# Editing a minibinder against a zonular occludens toxin domain-containing protein

Target sequence, from Gammaproteobacteria, possibly one domain of the full protein: MAIILYFGVPGSGKSYEVVNSRVIPALKEGRRVVTNIRGLDIKLIQNYIKKNDKKYDIKKLGELISVDHDLIQTPDFFPYFDEEQKPVENTYVKRGDYIIIDEAWRFFPDSKRLSPALESFFAEHRHFSLDIILLNQTPDG

Starting minibinder, 76 residues: MSTDLDEARRVLRRVLEDDERRRRNSGSRYMVVDIDEDDPDISARVIEYLIQVFTEYPPFGGDGEDILDELREKFR

The predicted pose of the binder on its target:
């Protein structure tokens, strides 16, 4: 699974679902999890895992990396191919990262202005083995 | 005629089917859409427009005709 989108009304519990179903499993696989979800604490996650999976070796846990909205939009946030079709990987996101973007609507305005970083990401994410979760608040319909 | 529109229609059909199954089985109060699972070669432009349209017109329990109309306009 390379791109997963969560839609939910306010208070729907989608952030808690993403943490339990995506963040914790990816960390348990030793992956870097790069996210702008606020309030995540690696120590609380470690304690939760120790209590609920006593056989898991906590030293194998991956890294939780917090980013903000502005960093996500920088040109060197995602890996990409340069004008000579050579990979550029000295970037904030590394090959194989698990990326979770909350409030994804901020990056897809109702205008036609997709940021260069996101445009490059959608074109290239498979080449860099990236997985992405996007969380959106949706109208209560 | 557009190949991108055909990709978007296939994703929409799968999304509506998966949402119906998910709601029946779990009672979830949110929708989960795996855009990439159905078409691993899906283009970035299709992904962009699906995200834009689903943010404004989430597929809730309908036949998706309004959503399809919006997608058609995006790909004109």
């Amino acid at each position: 699974m390379a791109i997963i989108l969560y839609f939910g009304v306010p208070g729907s519990g989608k952030s808690y679902e993403v943490v339990n179903s995506r963040v914790i499993p990816a960390l348990k696989e030793g992956r870097r999890v790069v996210t702008n979800i606020r309030g995540l604490d690696i120590k609380l996650i470690q304690n939760y895992i120790k209590k609920n999976d006593k056989k898991y070796d906590i030293k194998k846990l991956g890294e939780l990396i917090s980013v903000d909205h502005d960093l996500i939009q920088t040109p060197d946030f995602f890996p990409y191919f340069d004008e000579e079709q050579k990979p550029v990987e000295n970037t904030y996101v590394k090959r194989g990262d698990y990326i979770i973007i909350d409030e994804a609507w901020r990056f897809f305005p109702d205008s036609k202005r997709l940021s260069p970083a996101l445009e490059s990401f959608f074109a290239e994410h498979r080449h860099f083995s990236l997985d992405i979760i996007l969380l959106n608040q949706t109208p209560d319909g | 005629m557009s190949t991108d529109l055909d990709e978007a229609r296939r994703v929409l059909r799968r999304v509506l089917e998966d949402d119906e199954r998910r709601r029946r089985n779990s009672g979830s109060r949110y929708m989960v859409v795996d855009i990439d699972e159905d078409d691993p070669d899906i283009s970035a432009r299709v992904i962009e427009y699906l995200i834009q349209v689903f943010t404004e017109y989430p597929p809730f329990g309908g036949d998706g005709e309004d959503i399809l109309d919006e997608l058609r306009e995006k790909f004109r």

The starting binder laid a short strand alongside a target strand, with backbone hydrogen bonds from binder Met31, Val33 and Ile35 to target Phe7, Leu5 and Ile3, respectively. Just before that strand, binder Tyr30 lay against target Tyr6 and the stretch from Ser12 to Glu17. The binder's second helix covered a hydrophobic surface that included target Phe7, Phe108, Phe122 and Leu134.

Nothing here was measured; every structure and outcome is a computed prediction. Each variant was made from, and compared with, the baseline, meaning the best design up to that point.

## Tryptophan in place of Ile47

Tryptophan in place of Ile47 was predicted to weaken binding. From the second helix, isoleucine had rested against target Ile3 and Phe122. The variant could not be placed reliably on the target, possibly because the broad indole ring did not fit there. The starting design remained the baseline.

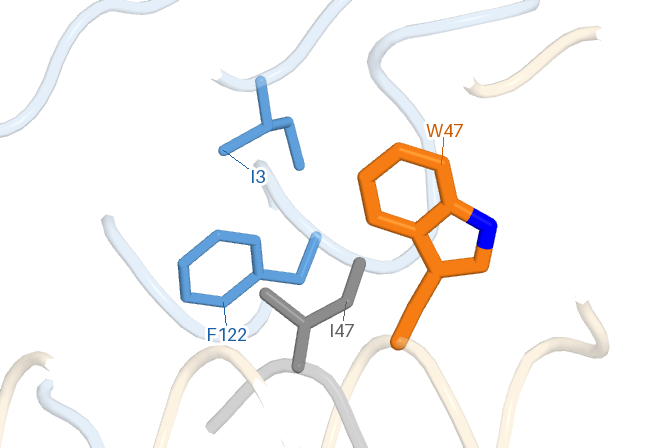
Tryptophan in place of binder Ile47, with the old side chain in gray, the new one in orange, and target Ile3 and Phe122 in blue. Throughout, dashed lines are the polar contacts of just the one model drawn; a bond that most other predictions lack is treated as absent in the text.

## Glutamate in place of Tyr30, tryptophan in place of Ile51

With glutamate in place of Tyr30 and tryptophan in place of Ile51, computed binding strength was far lower than the baseline's. Tyrosine had hydrogen-bonded to target Glu17, while the helical isoleucine had met target Phe108, Phe122 and Leu134. No dependable binding arrangement emerged. Ring loss at one site or crowding at the other could have been responsible, and both edits were dropped.

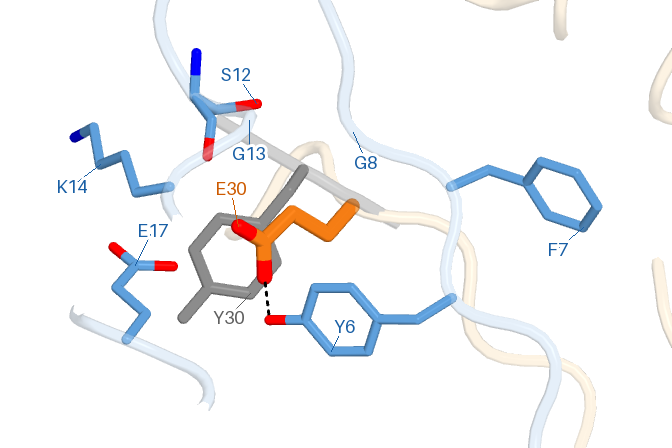
Glutamate in place of binder Tyr30, near target Tyr6, Ser12, Gly13, Lys14 and Glu17.

## Isoleucine in place of Ser43

What isoleucine in place of Ser43 did to predicted binding was strengthen it greatly. Serine, on the second helix, had made no lasting contact, whereas isoleucine reached target Ile3 and Phe122. Elsewhere, binder Asp34 gained contact with target Ile4, and binder Val33 lost contact with target Phe7. The likely benefit was burial of a hydrophobic patch that the small, polar serine had left uncovered. This variant became the baseline.

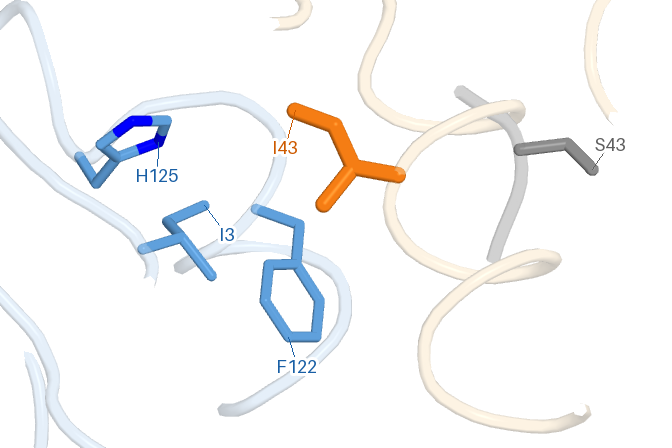
Isoleucine in place of binder Ser43, near target Ile3, Phe122 and His125, with the old binder overlaid on the new pose.

## Tyrosine in place of Ile51

In the model, tyrosine in place of Ile51 rendered the binder less sticky toward the target. In the new baseline, isoleucine touched target Phe7, Ala104, Trp105 and Phe108. Tyrosine gave up Phe7 and hydrogen-bonded to target Asn136, while binder Thr55 lost its own bond to that residue. Several other contacts came and went, suggesting that the larger ring disturbed the seating of the helix. Ile51 was kept.

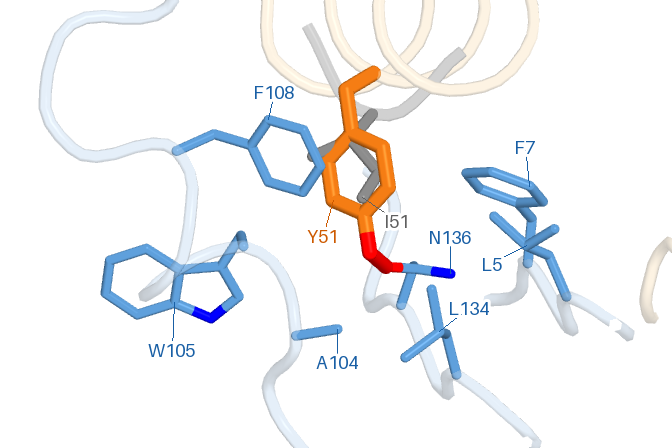
Tyrosine in place of binder Ile51, among target Phe7, Ala104, Trp105, Phe108 and Asn136.

## Glutamine in place of Glu48

Glutamine in place of Glu48 was predicted to leave binding about unchanged. The helical glutamate had only grazed target Phe108 and Leu114, and glutamine settled against them more fully. The two side chains are similar in size, and the charge apparently mattered little here. The edit was not carried forward.

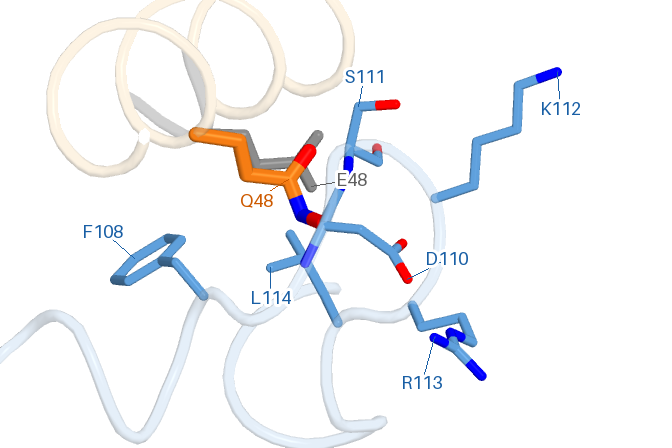
Glutamine in place of binder Glu48, beside target Phe108, Arg113 and Leu114.

## Leucine in place of Val33, glutamine in place of Leu50

Modelled affinity with leucine in place of Val33 and glutamine in place of Leu50 fell far below the baseline's. On the strand, Leu33 preserved the backbone bond to target Leu5 and added side-chain contact with it. On the helix, Leu50 had pressed against target Phe7, which glutamine only brushed. Binder Ile51 also lost Phe7, and binder Ile47 lost target Leu5 and Leu134. A polar amide may have loosened this hydrophobic cluster, though the two edits were not separated. Neither was kept.

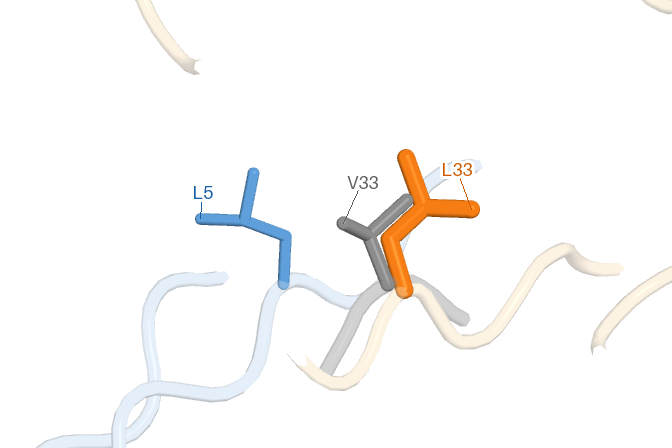
Leucine in place of binder Val33, next to target Leu5.

## Alanine in place of Met31

The computed effect of alanine in place of Met31 was to weaken binding sharply. Both residues formed the strand's backbone bond to target Phe7, but only methionine also packed against it. A salt bridge gained between binder Asp36 and target Arg126 did not compensate. The long side chain therefore seemed to supply something that strand pairing alone could not, and Met31 stayed.

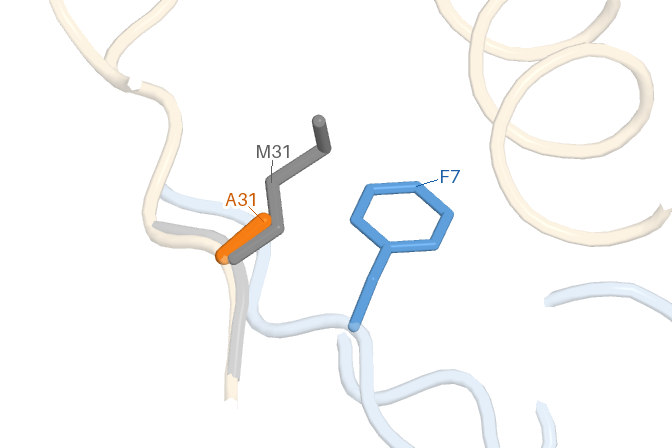
Alanine in place of binder Met31, next to target Phe7.

## Phenylalanine in place of Tyr30

As modelled, phenylalanine in place of Tyr30 left the binder about as sticky as before. Both rings lay against target Tyr6, Ser12, Gly13, Lys14 and Glu17, so the tyrosine hydroxyl appeared dispensable at this loop position. The baseline retained tyrosine.

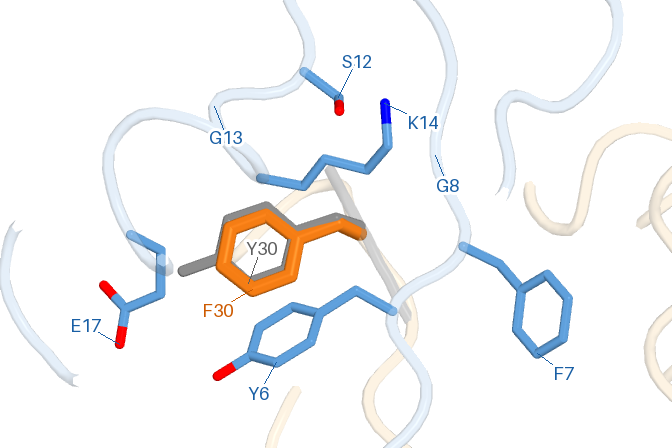
Phenylalanine in place of binder Tyr30, near target Tyr6, Ser12, Gly13, Lys14 and Glu17.

## Glutamate in place of Tyr30

Glutamate in place of Tyr30, this time alone, was predicted to weaken binding. It left the tyrosine's site around target Gly13, touched target Ile4 and Tyr6, and formed a salt bridge with target Arg22. The binder shifted and its strand slipped register: Met31 now paired with target Leu5 instead of Phe7, and binder Val33 lost its backbone bond. Taken with the phenylalanine result, this suggested that an aromatic ring here helped hold the strand in position. The edit was discarded.

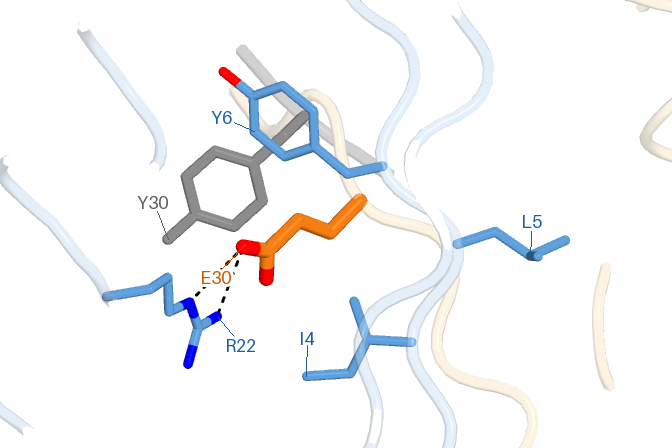
Glutamate in place of binder Tyr30, near target Ile4, Leu5, Tyr6 and Arg22, with the old binder overlaid on the new pose.

## Phenylalanine in place of Arg29, glutamine in place of Ile47

With phenylalanine in place of Arg29 and glutamine in place of Ile47, expected binding strength was much lower than the baseline's. The loop arginine had touched target Ser12, and isoleucine had sat among target Leu5, Phe108, Phe122 and Leu134. The variant gave no trustworthy complex. Burying an amide among those nonpolar residues was a plausible cost, but the loop edit may also have contributed. The baseline stood.

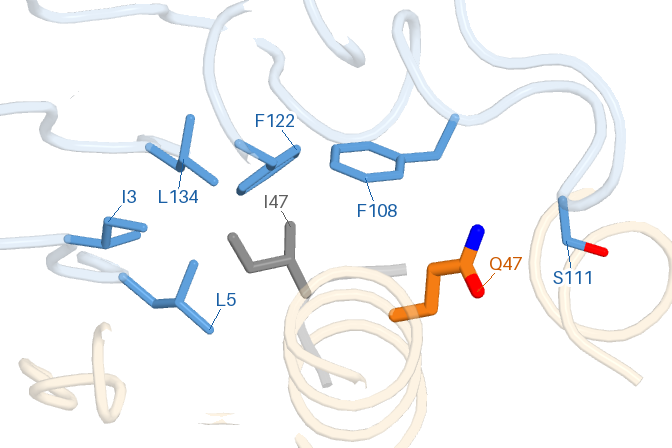
Glutamine in place of binder Ile47, among target Leu5, Phe108, Phe122 and Leu134.

## Valine in place of Met31, threonine in place of Phe60

What valine in place of Met31 and threonine in place of Phe60 did to predicted binding was weaken it greatly. Valine held the backbone bond to target Phe7 but lost the side-chain packing. In the loop after the second helix, Phe60 had skimmed that same ring, while threonine found no stable partner. The result resembled that of alanine at position 31, although each edit's share was unresolved. Both were set aside.

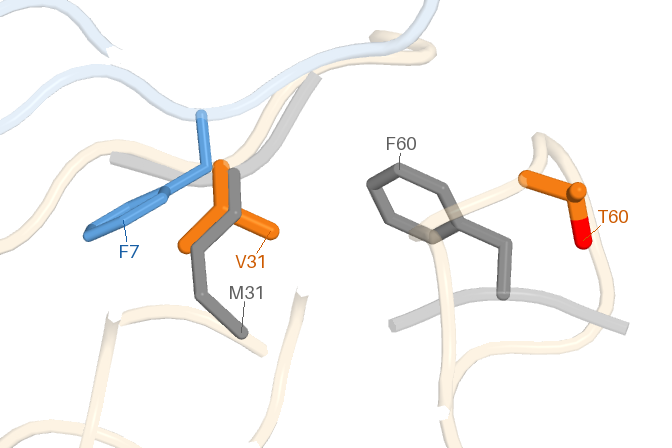
Valine in place of binder Met31 and threonine in place of binder Phe60, around target Phe7.

## Alanine in place of Pro58

In the computation, alanine in place of Pro58 made the binder far less sticky. Proline had leaned on target Pro139, and alanine made no persistent contact. Binder Gln52 also lost target Asp110, and binder Thr55 lost its hydrogen bond to target Asn136. Since proline restricts the backbone, it may have steadied both this loop and the neighboring helix end. Pro58 was retained.

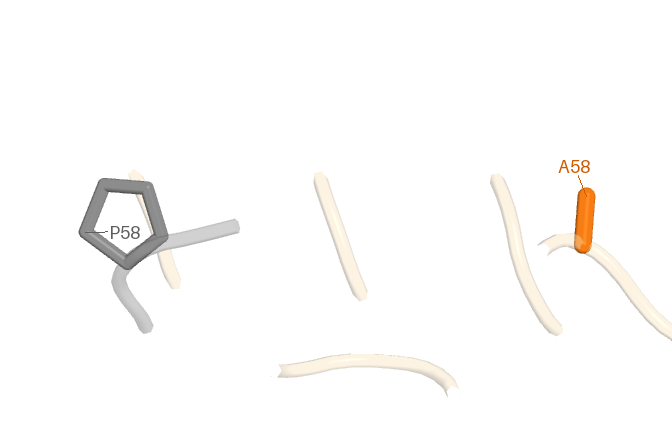
Alanine in place of binder Pro58, with the old binder overlaid on the new pose and no target residue near enough to draw.

## Serine in place of Met31, arginine in place of Thr55

Serine in place of Met31 with arginine in place of Thr55 was predicted to weaken binding. Serine kept only the backbone bond to target Phe7. On the helix, arginine traded threonine's hydrogen bond to target Asn136 for glancing contact with target Trp105 and Pro139, while binder Phe54 gained target Thr138. The contacts did not clearly explain why this pair cost less than alanine at position 31 alone. Neither edit was adopted.

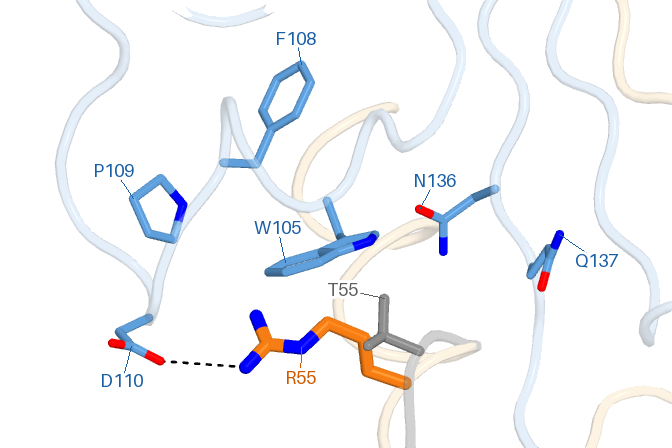
Arginine in place of binder Thr55, near target Trp105, Phe108, Asp110 and Asn136.

## Phenylalanine in place of Leu50

Computed binding strength with phenylalanine in place of Leu50 was far below the baseline's. Leucine had rested on target Phe7, and the variant could not be positioned with any certainty. Hydrophobicity alone seemed insufficient here, perhaps because a rigid ring crowded the space between helix and strand. Leu50 stayed.

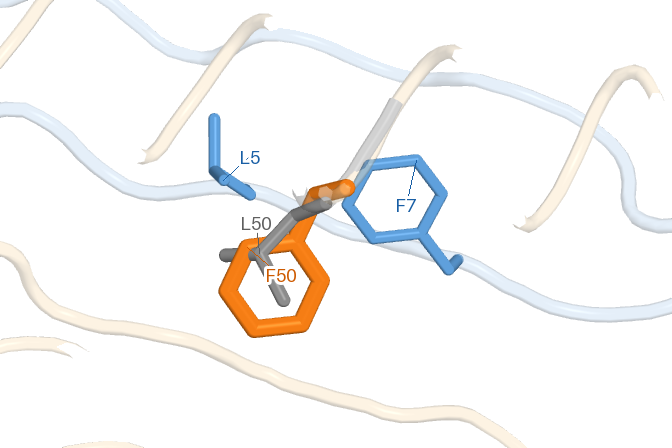
Phenylalanine in place of binder Leu50, beside target Leu5 and Phe7.

## Leucine in place of Met31, arginine in place of Glu56

The modelled effect of leucine in place of Met31 and arginine in place of Glu56 was to weaken binding. Leucine preserved both the backbone bond and the packing with target Phe7. The helical glutamate had scarcely reached target Pro139; arginine formed a salt bridge with target Asp110, which lost its contact with binder Gln52. These contacts offered no clear explanation for the decline, and both edits were dropped.

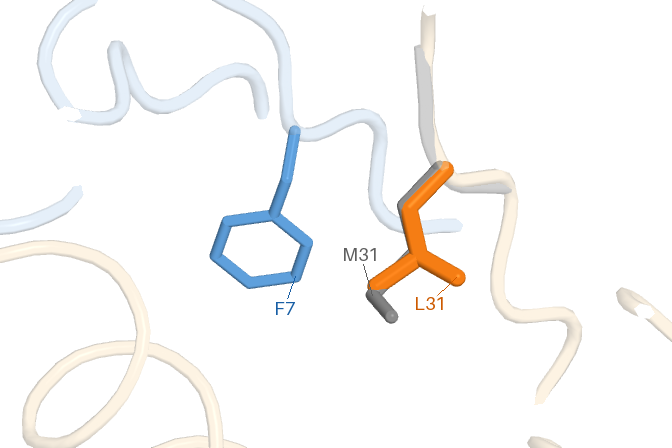
Leucine in place of binder Met31, next to target Phe7.

## Isoleucine in place of Val32 and Val33

In the prediction, isoleucine in place of both Val32 and Val33 rendered the binder far stickier toward the target. Ile32 stayed against target Tyr6, and Ile33 kept the backbone bond to target Leu5 while reaching target Phe7. Binder Glu48 and Thr55 gained packing with target Phe108 and Trp105, respectively, although binder Tyr30 lost target Tyr6 and binder Gln52 lost target Asp110. Isoleucine shares valine's strand-favoring branching and adds a carbon, so it probably filled space without upsetting the pairing. Neither edit could be credited alone, and both were carried forward.

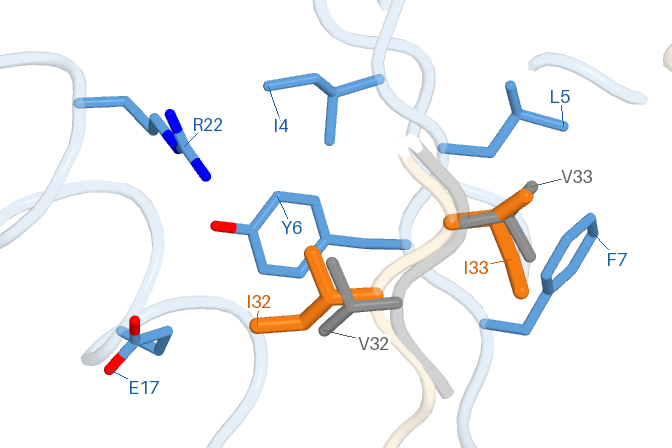
Isoleucine in place of binder Val32 and Val33, alongside target Ile4, Leu5, Tyr6 and Phe7.

## The final design and what the target wants

The best design carried isoleucine in place of Val32, Val33 and Ser43. It was predicted to bind far better than the start, with a confidently modelled interface.

Final sequence: MSTDLDEARRVLRRVLEDDERRRRNSGSRYMIIDIDEDDPDIIARVIEYLIQVFTEYPPFGGDGEDILDELREKFR

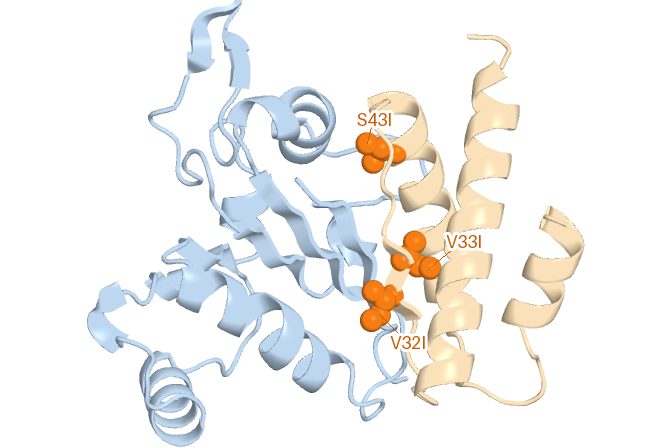
The final complex, with the target in pale blue, the binder in pale orange and the side chains that differ from the start as orange spheres.

The predictions favored a binder strand paired with target Ile3, Leu5 and Phe7, with an aromatic ring at binder position 30, methionine at 31 and isoleucines together at 32 and 33. On the binder's helix, they favored aliphatic side chains: Ile43 and Ile47 toward target Phe122, and Leu50 and Ile51 toward target Phe7. They also favored keeping binder Pro58 and, less certainly, Thr55 with its hydrogen bond to target Asn136.

They disfavored aromatic bulk at binder positions 47, 50 and 51, a short side chain at 31 and glutamate at 30. Glutamine at 47 or 50 also looked unfavorable, though each was tried only alongside another edit. New salt bridges did not ensure improvement; the predicted gains came from modest hydrophobic additions that preserved the strand pairing.